# Antibody substitutions at a helical site on a DUF1330 protein

The target was a DUF1330 domain-containing protein from Alphaproteobacteria, possibly one domain of a longer chain. Its site was largely helical, spanning K67 to G84, with Q17, K24 and Y32 nearby. Nothing was tested in the laboratory, and all structures and binding effects were computed.

Target sequence: MAKGYMVVHLNVTDPEQFERYREKVPATIAKYGGRYLVRGGAMETMEGDELPPRTVMLEFDSVEQAKAWYTSPEYQEIIGLRLGASTGQAQIVEGID

Starting antibody Fv: VH: QVQLVQSGAEVKKPGSSVKVSCKASGGSIKYLAISWVRQAPGQGLEWMGWIFPLKGKTNYAQKFQGRVIITADESSNTAYMELNSLKSEDTAVYYCAKGAYLYSFNSGSVILLYFYIWGQGTMVTVSS VL: DIVLTQTPLSLPVSLGDQASISCRSSQSLLKIGGKVLLHWYLQKPGQSPKLLIYKVSYRFSGVPDRFSGSGSGTDFTLKISRVEAEDLGVYFCSQSSDDSPYTFGAGTKLELK

Modelled complex:
């Protein structure tokens, strides 16, 4: 079964509020079997337009499990903190076997 | 955990307006997607519209477009639903509800999913 | 608008019975990306609706495992394996989609025989 990945590129606009989000989000990820692969590690632009500088990558057992986390009551309780403290892009991507 | 507490019952005459409040606690209303749903006596549930204050977005069911105004006041942490030109068929319990949502930064769209926190309801009676 | 048709409208039971409630949509709820946005609520007498099941089969926090949801496309089912007194009330299915409005079924009243 192919893994599911949450790939996020963020520009943090309110660091203090974003920290409140950062403190709460790991528990929601763990509840749905997710784990961090990348959590704000150093980034270098190799080509194309510069992406927002904070990268997060999460791995879940499947795309369905990644979607279950994202749409869950637990995550939805805190998603507003991220949306109010950052801009950027987020996608769920199917991995390979 | 967010809680939603609504204003008390109201009795109105046809042609008048009503404004029902929905006060949030345990979180800022700015970050909530709040829907209004009504239920006429002995009837089912009818979605009226929603507000997402963080992005300044509202959406109304076509049936209520032009008669309903949904607003939020961050300073009082309260959402409001105003229904104008009341008729007897507007007699109902009015609920506010917090929904889960998807948000797209590209399009700015909000897609509401399910409603998992509900206010206690406000009975509005419209009688001549 | 997407119309949700619930059957039955009234379901008399004895405590301990299995109960099954159907919700049929006027068009497929299977969307691009595999999202199925059908949900179930219970409204007990004098109370607000409460979420039971979201996205077809996910139980909301605190909902007992005797409740289960299933289905796809246009046909969806809520099952209660052993009805308890606290389960009595009106059950609503609902759908959410890209288009507005959001709609609910007419409800199924679960009541004692």

Heavy- and light-chain residues carry the prefixes H: and L:, while target residues have none. Numbering is sequential along each chain rather than following an antibody scheme. Each trial modified the current lead, initially the starting Fv, and was compared with it.

## Heavy-chain loops around G80 and L83

Trial 1 combined H:Y31Q, H:K55F, H:Y101L and H:F105L, and was expected to reduce affinity. In the starting Fv, H:Y31 in CDR-H1 hydrogen-bonded to Q17 and lay against G80 and L81, while H:K55 in CDR-H2 grazed L83. In CDR-H3, H:Y101 contacted I79 and L83, and H:F105 contacted L83 and T87. Removing these rings may have thinned the hydrophobic cover, but the variant could not be placed reliably.

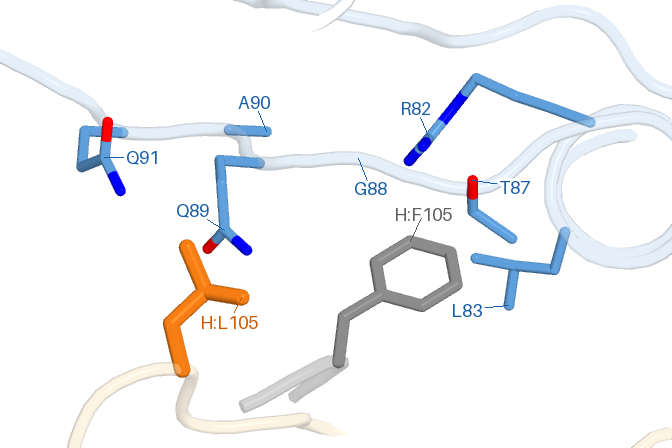
H:F105L near L83 and T87, overlaid on the earlier pose, with the old side chain gray, the new one orange and target residues blue. These views use one predicted model apiece and draw its polar contacts as dashes; a bond that most other predictions lack is treated as absent in the text.

In trial 2, H:Y101F alone was predicted to be tolerated, with little net change, and was not retained. Phenylalanine kept the backbone hydrogen bond to Q76 and the contacts with I79 and L83, suggesting that the hydroxyl was dispensable. Elsewhere, E77 lost its salt bridge with H:K98 and its hydrogen bond with H:Y116.

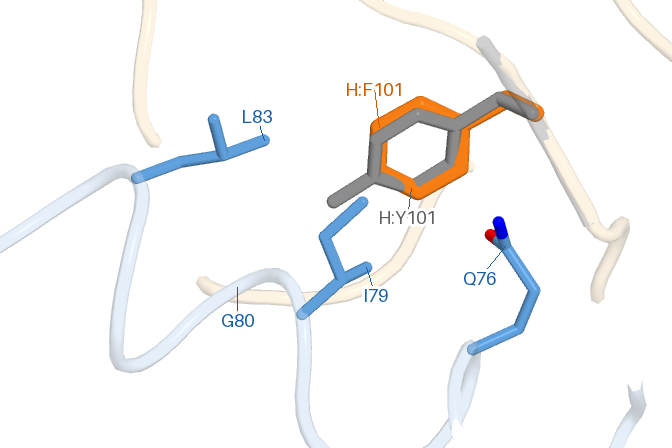
H:Y101F beside Q76, I79, G80 and L83.

The single substitution of trial 3, H:Y31L, was expected to enhance affinity and became the current lead. Leucine gave up the hydrogen bond to Q17 but stayed against G80 and L81. Glycine leaves a shallow patch on a helix surface, and a compact nonpolar side chain may have fitted it better than a large ring.

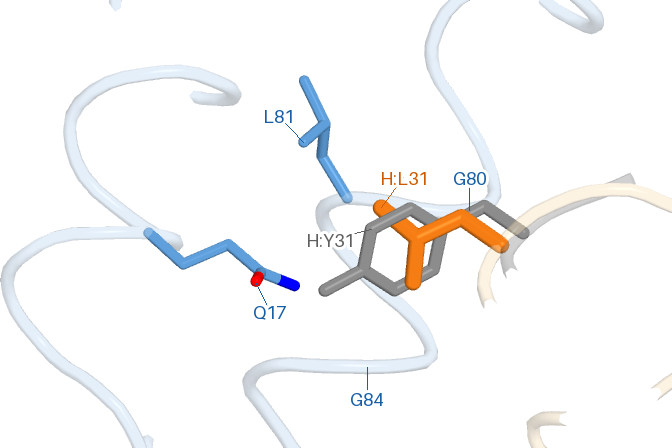
H:Y31L with Q17, G80, L81 and G84.

## CDR-H3 and the light chain around T71 and P73

Trial 4 introduced H:Y101L, H:Y114I, L:K35R and L:Y58F, a set predicted to be severely damaging. In the lead, H:Y114 of CDR-H3 hydrogen-bonded to the T71 backbone and rested on P73, L:Y58 of CDR-L2 touched A68, and L:K35 of CDR-L1 had no stable contact. No dependable complex emerged. Losing the rings at both H:101 and H:114 plausibly loosened the loop's hold.

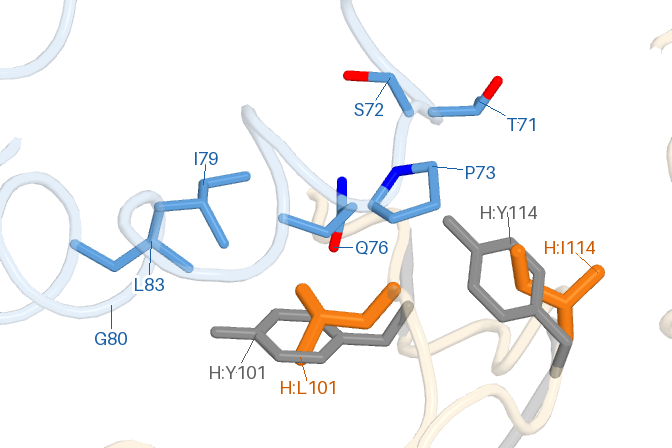
H:Y101L and H:Y114I near T71, P73, I79 and L83.

For trial 5, H:Y103R, H:L113F, H:I117V and L:Y54F were together expected to reduce affinity sharply. In CDR-H3, H:Y103 had met L83, H:L113 had met T71 and H:I117 had brushed E77, while framework residue L:Y54 lay against P73. The new binding mode was uncertain, so a poor match of charge or bulk to these surfaces was only a possible cause.

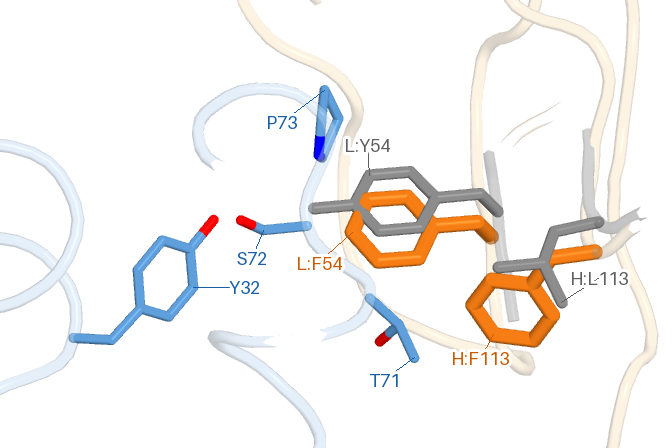
L:Y54F and H:L113F with Y32, T71, S72 and P73.

H:L31F, H:A100I and H:Y116K, combined in trial 6, were predicted to be highly damaging, and gave no trustworthy pose. The first two enlarged residues that had sat against G80 and L81 and against Q76, respectively, and may have caused crowding. The third replaced a CDR-H3 hydrogen bond partner of E77 with a positive charge, which did not rescue the set despite complementing glutamate in principle.

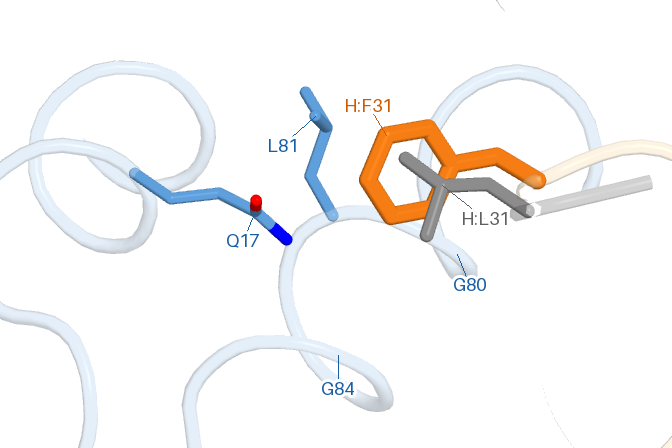
H:L31F near Q17, G80, L81 and G84.

Trial 7 made H:Y114N, L:G33F and L:Y58S, with a large expected reduction in affinity. Small polar residues replaced the tyrosines that had covered P73 and A68, and a ring replaced a CDR-L1 glycine at the edge of K67. Lost nonpolar contact or restricted loop flexibility could have contributed, although the complex was too uncertain to tell.

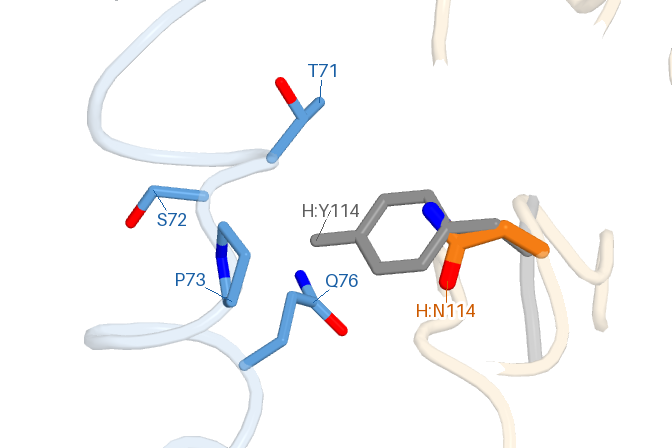
H:Y114N beside T71, S72, P73 and Q76.

In trial 8, H:Y101D, H:Y103F, L:G34P and L:F60N were predicted to be strongly damaging. The model found no convincing arrangement. Aspartate would have brought charge to the hydrophobic I79 and L83, and asparagine removed a CDR-L2 ring from P73. H:Y103 had contacted L83, whereas L:G34 had no regular partner, though proline could have reshaped its loop.

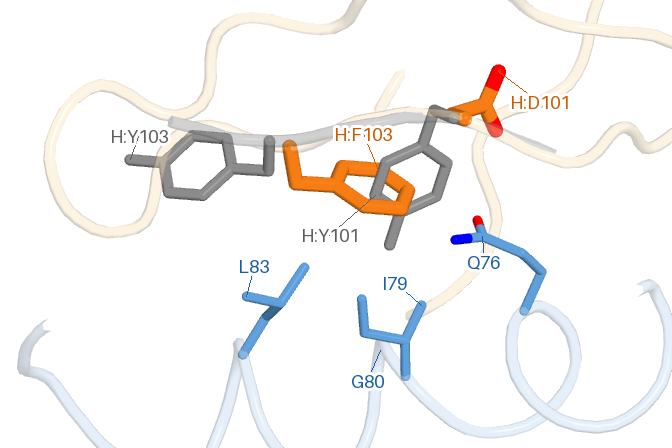
H:Y101D and H:Y103F near Q76, I79, G80 and L83.

Trial 9 tested L:K55M in CDR-L2, which was predicted to be about neutral and left the lead unchanged. Lysine had hydrogen-bonded to T71, and methionine leaned against it instead. Threonine offers both a hydroxyl and a methyl group, which may explain why either contact served.

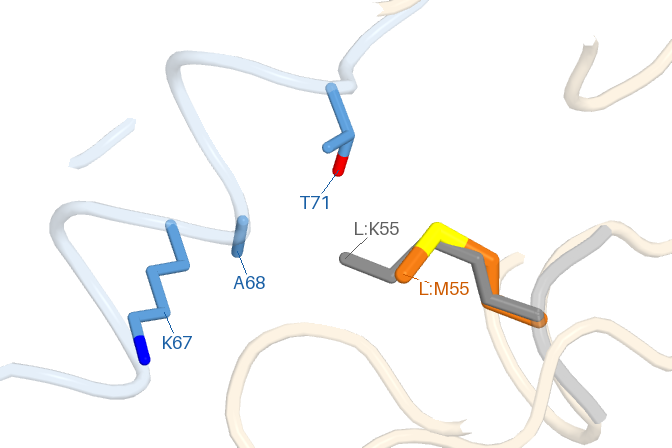
L:K55M with K67, A68 and T71.

## CDR-H3 along the Y70 to L83 surface

Trial 10 joined H:A33L, H:Y101F, H:L102Y and H:Y116F, was predicted to be advantageous, and supplied the next lead. H:Y102 extended the leucine's contact with Y70 to include T71, and H:F116 exchanged a hydrogen bond to E77 for contact with P73 and Q76. H:F101 preserved the existing interactions, and H:33 stayed clear of the target. Since H:Y101F had been neutral alone, broader aromatic coverage at H:102 and H:116 was a plausible, unisolated cause.

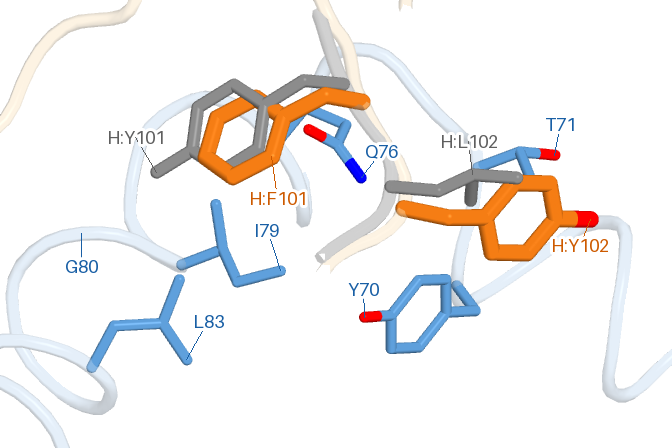
H:Y101F and H:L102Y beside Y70, T71, Q76, I79 and L83.

In trial 11, H:L32D, H:Y103F and H:F105E were expected to enhance affinity, and all were carried forward. H:F103 still met L83, but H:E105 abandoned the phenylalanine's contacts with L83, T87 and G88. H:32 in CDR-H1 had no lasting contact before or after. H:F116 shifted from P73 toward E77, and L:K55 lay less closely against T71. These contacts did not explain the gain.

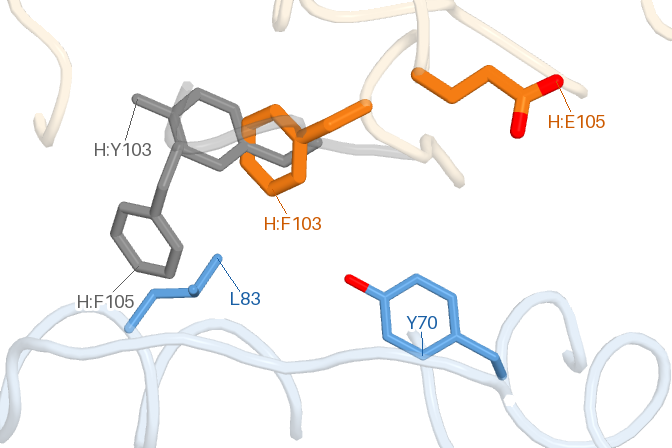
H:F105E and H:Y103F near Y70 and L83, with the old binder overlaid on the new pose.

H:F101I, the only substitution in trial 12, was expected to reduce affinity and was discarded. The hydrogen bond to Q76 survived, as it used the backbone, but the contacts with I79 and L83 disappeared. Hydrophobicity alone was apparently insufficient, probably because the shorter, branched isoleucine lacked the reach of a ring.

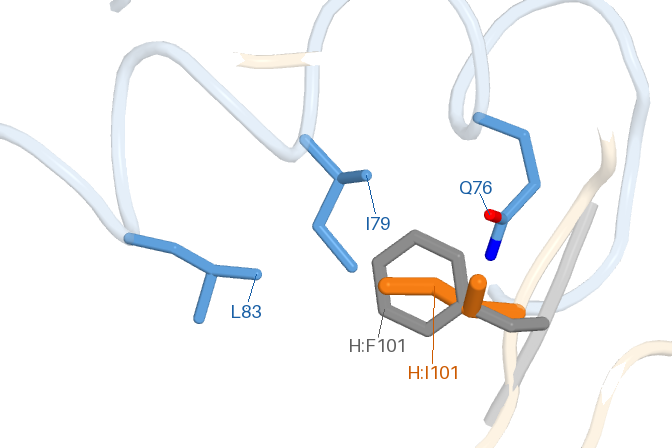
H:F101I with Q76, I79 and L83.

Trial 13 comprised H:Y102L, H:E105W and L:L30V, and was predicted to be damaging. H:L102 kept the contact with Y70, and L:30 in CDR-L1 remained off the target. H:W105 reached L83 while H:F103 lost it, so the tryptophan may have displaced a useful neighbor instead of adding coverage.

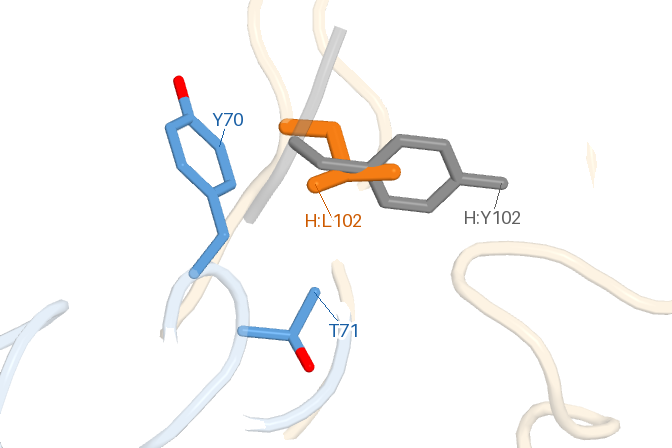
H:Y102L beside Y70 and T71.

With H:L31D, H:F101L and H:F116Y, trial 14 was expected to reduce affinity greatly, and its pose could not be established. Aspartate introduced charge where leucine had covered G80 and L81, H:101 again lost its ring, and a hydroxyl returned beside Q76 and E77. The first two changes seemed the likelier causes, since earlier leads had accommodated H:Y116.

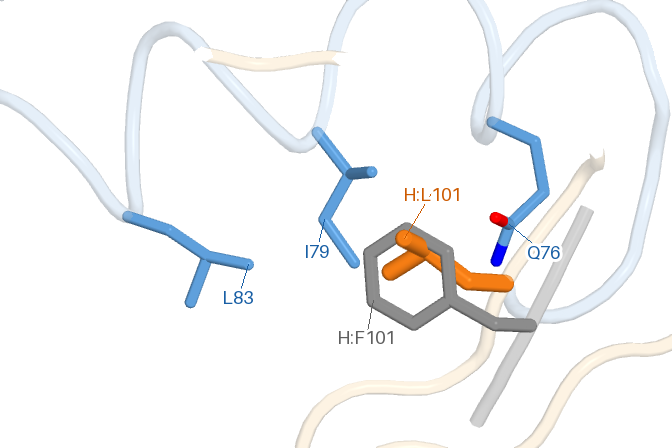
H:F101L near Q76, I79 and L83, overlaid on the earlier pose.

## The interface rim from K67 to E77

Trial 15 brought together H:K98R, H:F103W, H:F116D and L:Y54R, which were predicted to be very damaging. In the lead, L:Y54 hydrogen-bonded to Y32 and lay over S72 and P73, H:F103 met L83, and H:K98 of CDR-H3 only skirted Q76 and E77. No reliable complex was obtained. Aspartate at H:116 may have repelled E77, and arginine at L:54 may have covered P73 poorly.

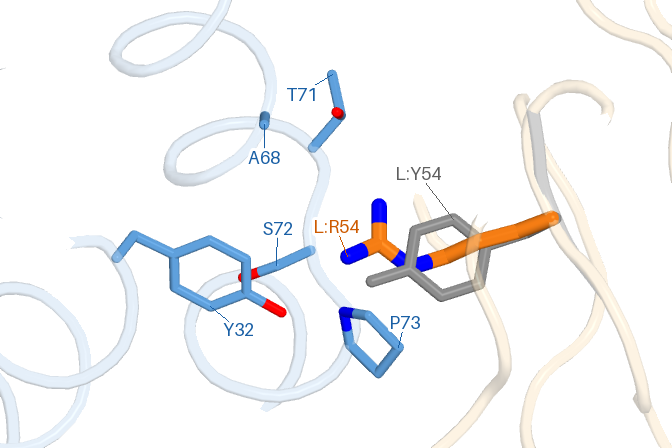
L:Y54R near Y32, S72 and P73, overlaid on the earlier pose.

For H:F52Y, H:L113W, H:F116R and L:Y54F in trial 16, a steep reduction in affinity was expected. H:F52 in CDR-H2 had been marginal to L83. The other substitutions added bulk beside T71, removed the ring against Q76 and E77, and deleted the hydroxyl available to Y32. With the pose unresolved, their effects could not be separated.

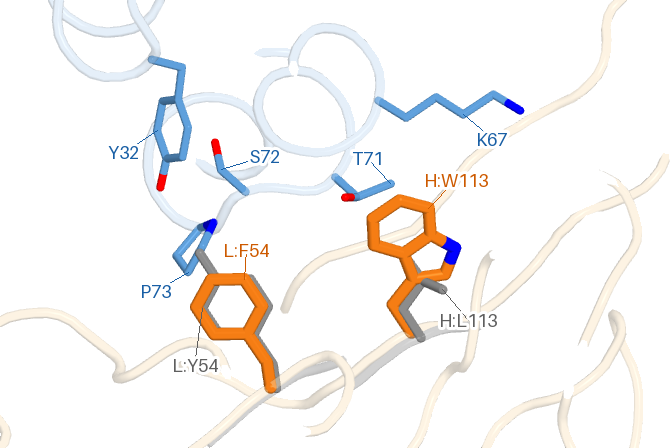
L:Y54F and H:L113W near Y32, T71 and P73, overlaid on the earlier pose.

Trial 17 applied H:P53A, L:K31N, L:G33I and L:K35L, was predicted to be advantageous, and became the current lead. In CDR-L1, L:I33 formed a backbone hydrogen bond to K67, and L:L35 kept the contact its lysine predecessor had made there. L:K55 settled back against T71, while H:Y102 left Y70. H:53 in CDR-H2 and L:31 had no persistent contacts before or after. Removing two lysines from a loop facing K67 may have eased repulsion.

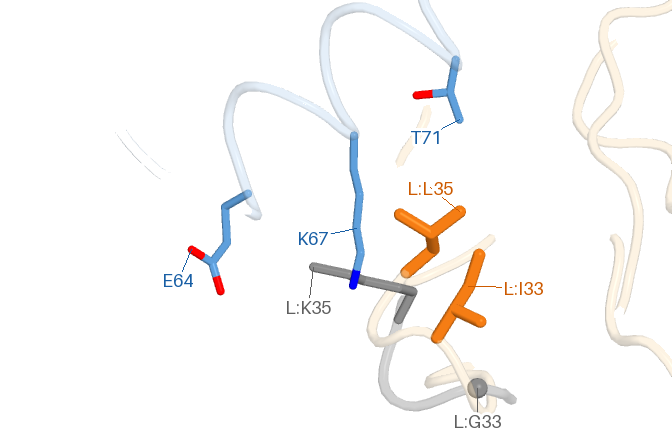
L:K35L and L:G33I with E64, K67 and T71.

In trial 18, H:K98H, H:Y114W, L:Y54W and L:K55W were predicted to be severely damaging. The tryptophans made broad contact: H:W114 with S72 and P73, L:W54 with Y32, A68 and T71 through P73, and L:W55 with E64, K67 and A68. L:Y58 also reached Y32. However, H:114 and L:55 lost their hydrogen bonds to T71, and H:98 lost its bond to the E77 backbone. The added surface apparently did not compensate.

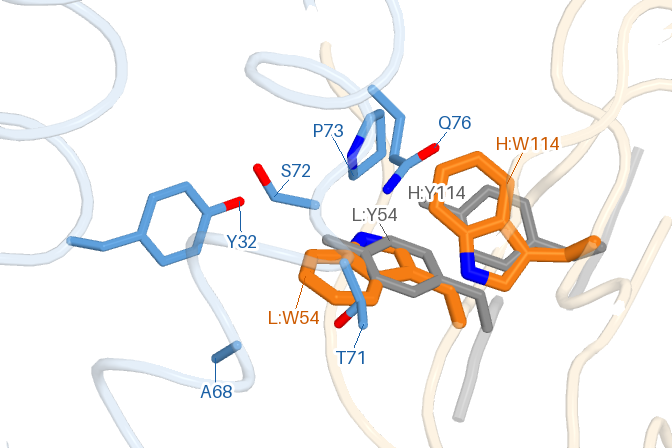
L:Y54W and H:Y114W beside Y32, A68, T71, S72, P73 and Q76.

## The complete interface

The best design came from trial 17 and accumulated the substitutions of trials 3, 10, 11 and 17. Its interface was modelled with confidence, and it was expected to have much higher affinity than the starting Fv.

Final Fv: VH: QVQLVQSGAEVKKPGSSVKVSCKASGGSIKLDLISWVRQAPGQGLEWMGWIFALKGKTNYAQKFQGRVIITADESSNTAYMELNSLKSEDTAVYYCAKGAFYFSENSGSVILLYFFIWGQGTMVTVSS VL: DIVLTQTPLSLPVSLGDQASISCRSSQSLLNIIGLVLLHWYLQKPGQSPKLLIYKVSYRFSGVPDRFSGSGSGTDFTLKISRVEAEDLGVYFCSQSSDDSPYTFGAGTKLELK

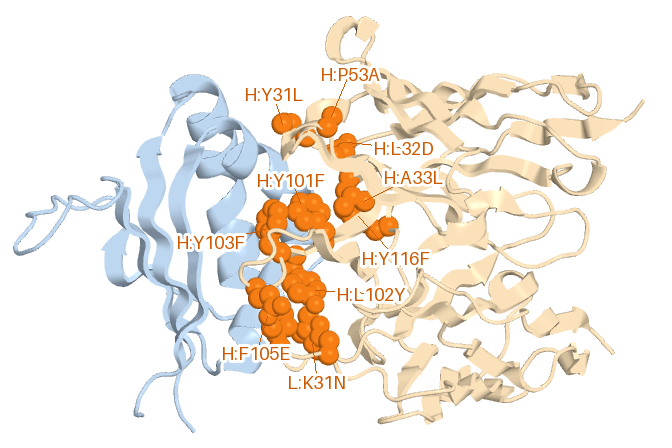
The final complex, with the target pale blue, the binder pale orange and side chains that differ from the start as orange spheres.

Along I79 to G84, the predictions favored nonpolar side chains of suitable shape. Single substitutions gave the clearest evidence: leucine was preferred to tyrosine at H:31, and H:101 accepted phenylalanine or tyrosine but fared worse with isoleucine. H:L54 and H:F103 completed the cover of L83, and a ring at H:105 was not required.

Around P73, the favored design held aromatic residues at H:114, H:116, L:54 and L:60, with small H:A100 against Q76, H:L113 against T71 and L:Y58 against A68. Hydrogen bonds ran from H:Y114 and L:K55 to T71, although methionine was tolerated at L:55, and from H:K98 and the H:Q1 backbone to E77. Uncharged L:I33 and L:L35 faced K67.

The predictions argued against losing the ring at H:101. More tentatively, because these changes came only in combinations, they disfavored charge at H:31, H:101 or H:116, larger residues at H:100 or H:113, and replacing H:Y114 or L:Y54, even with a tryptophan that touched more of the target.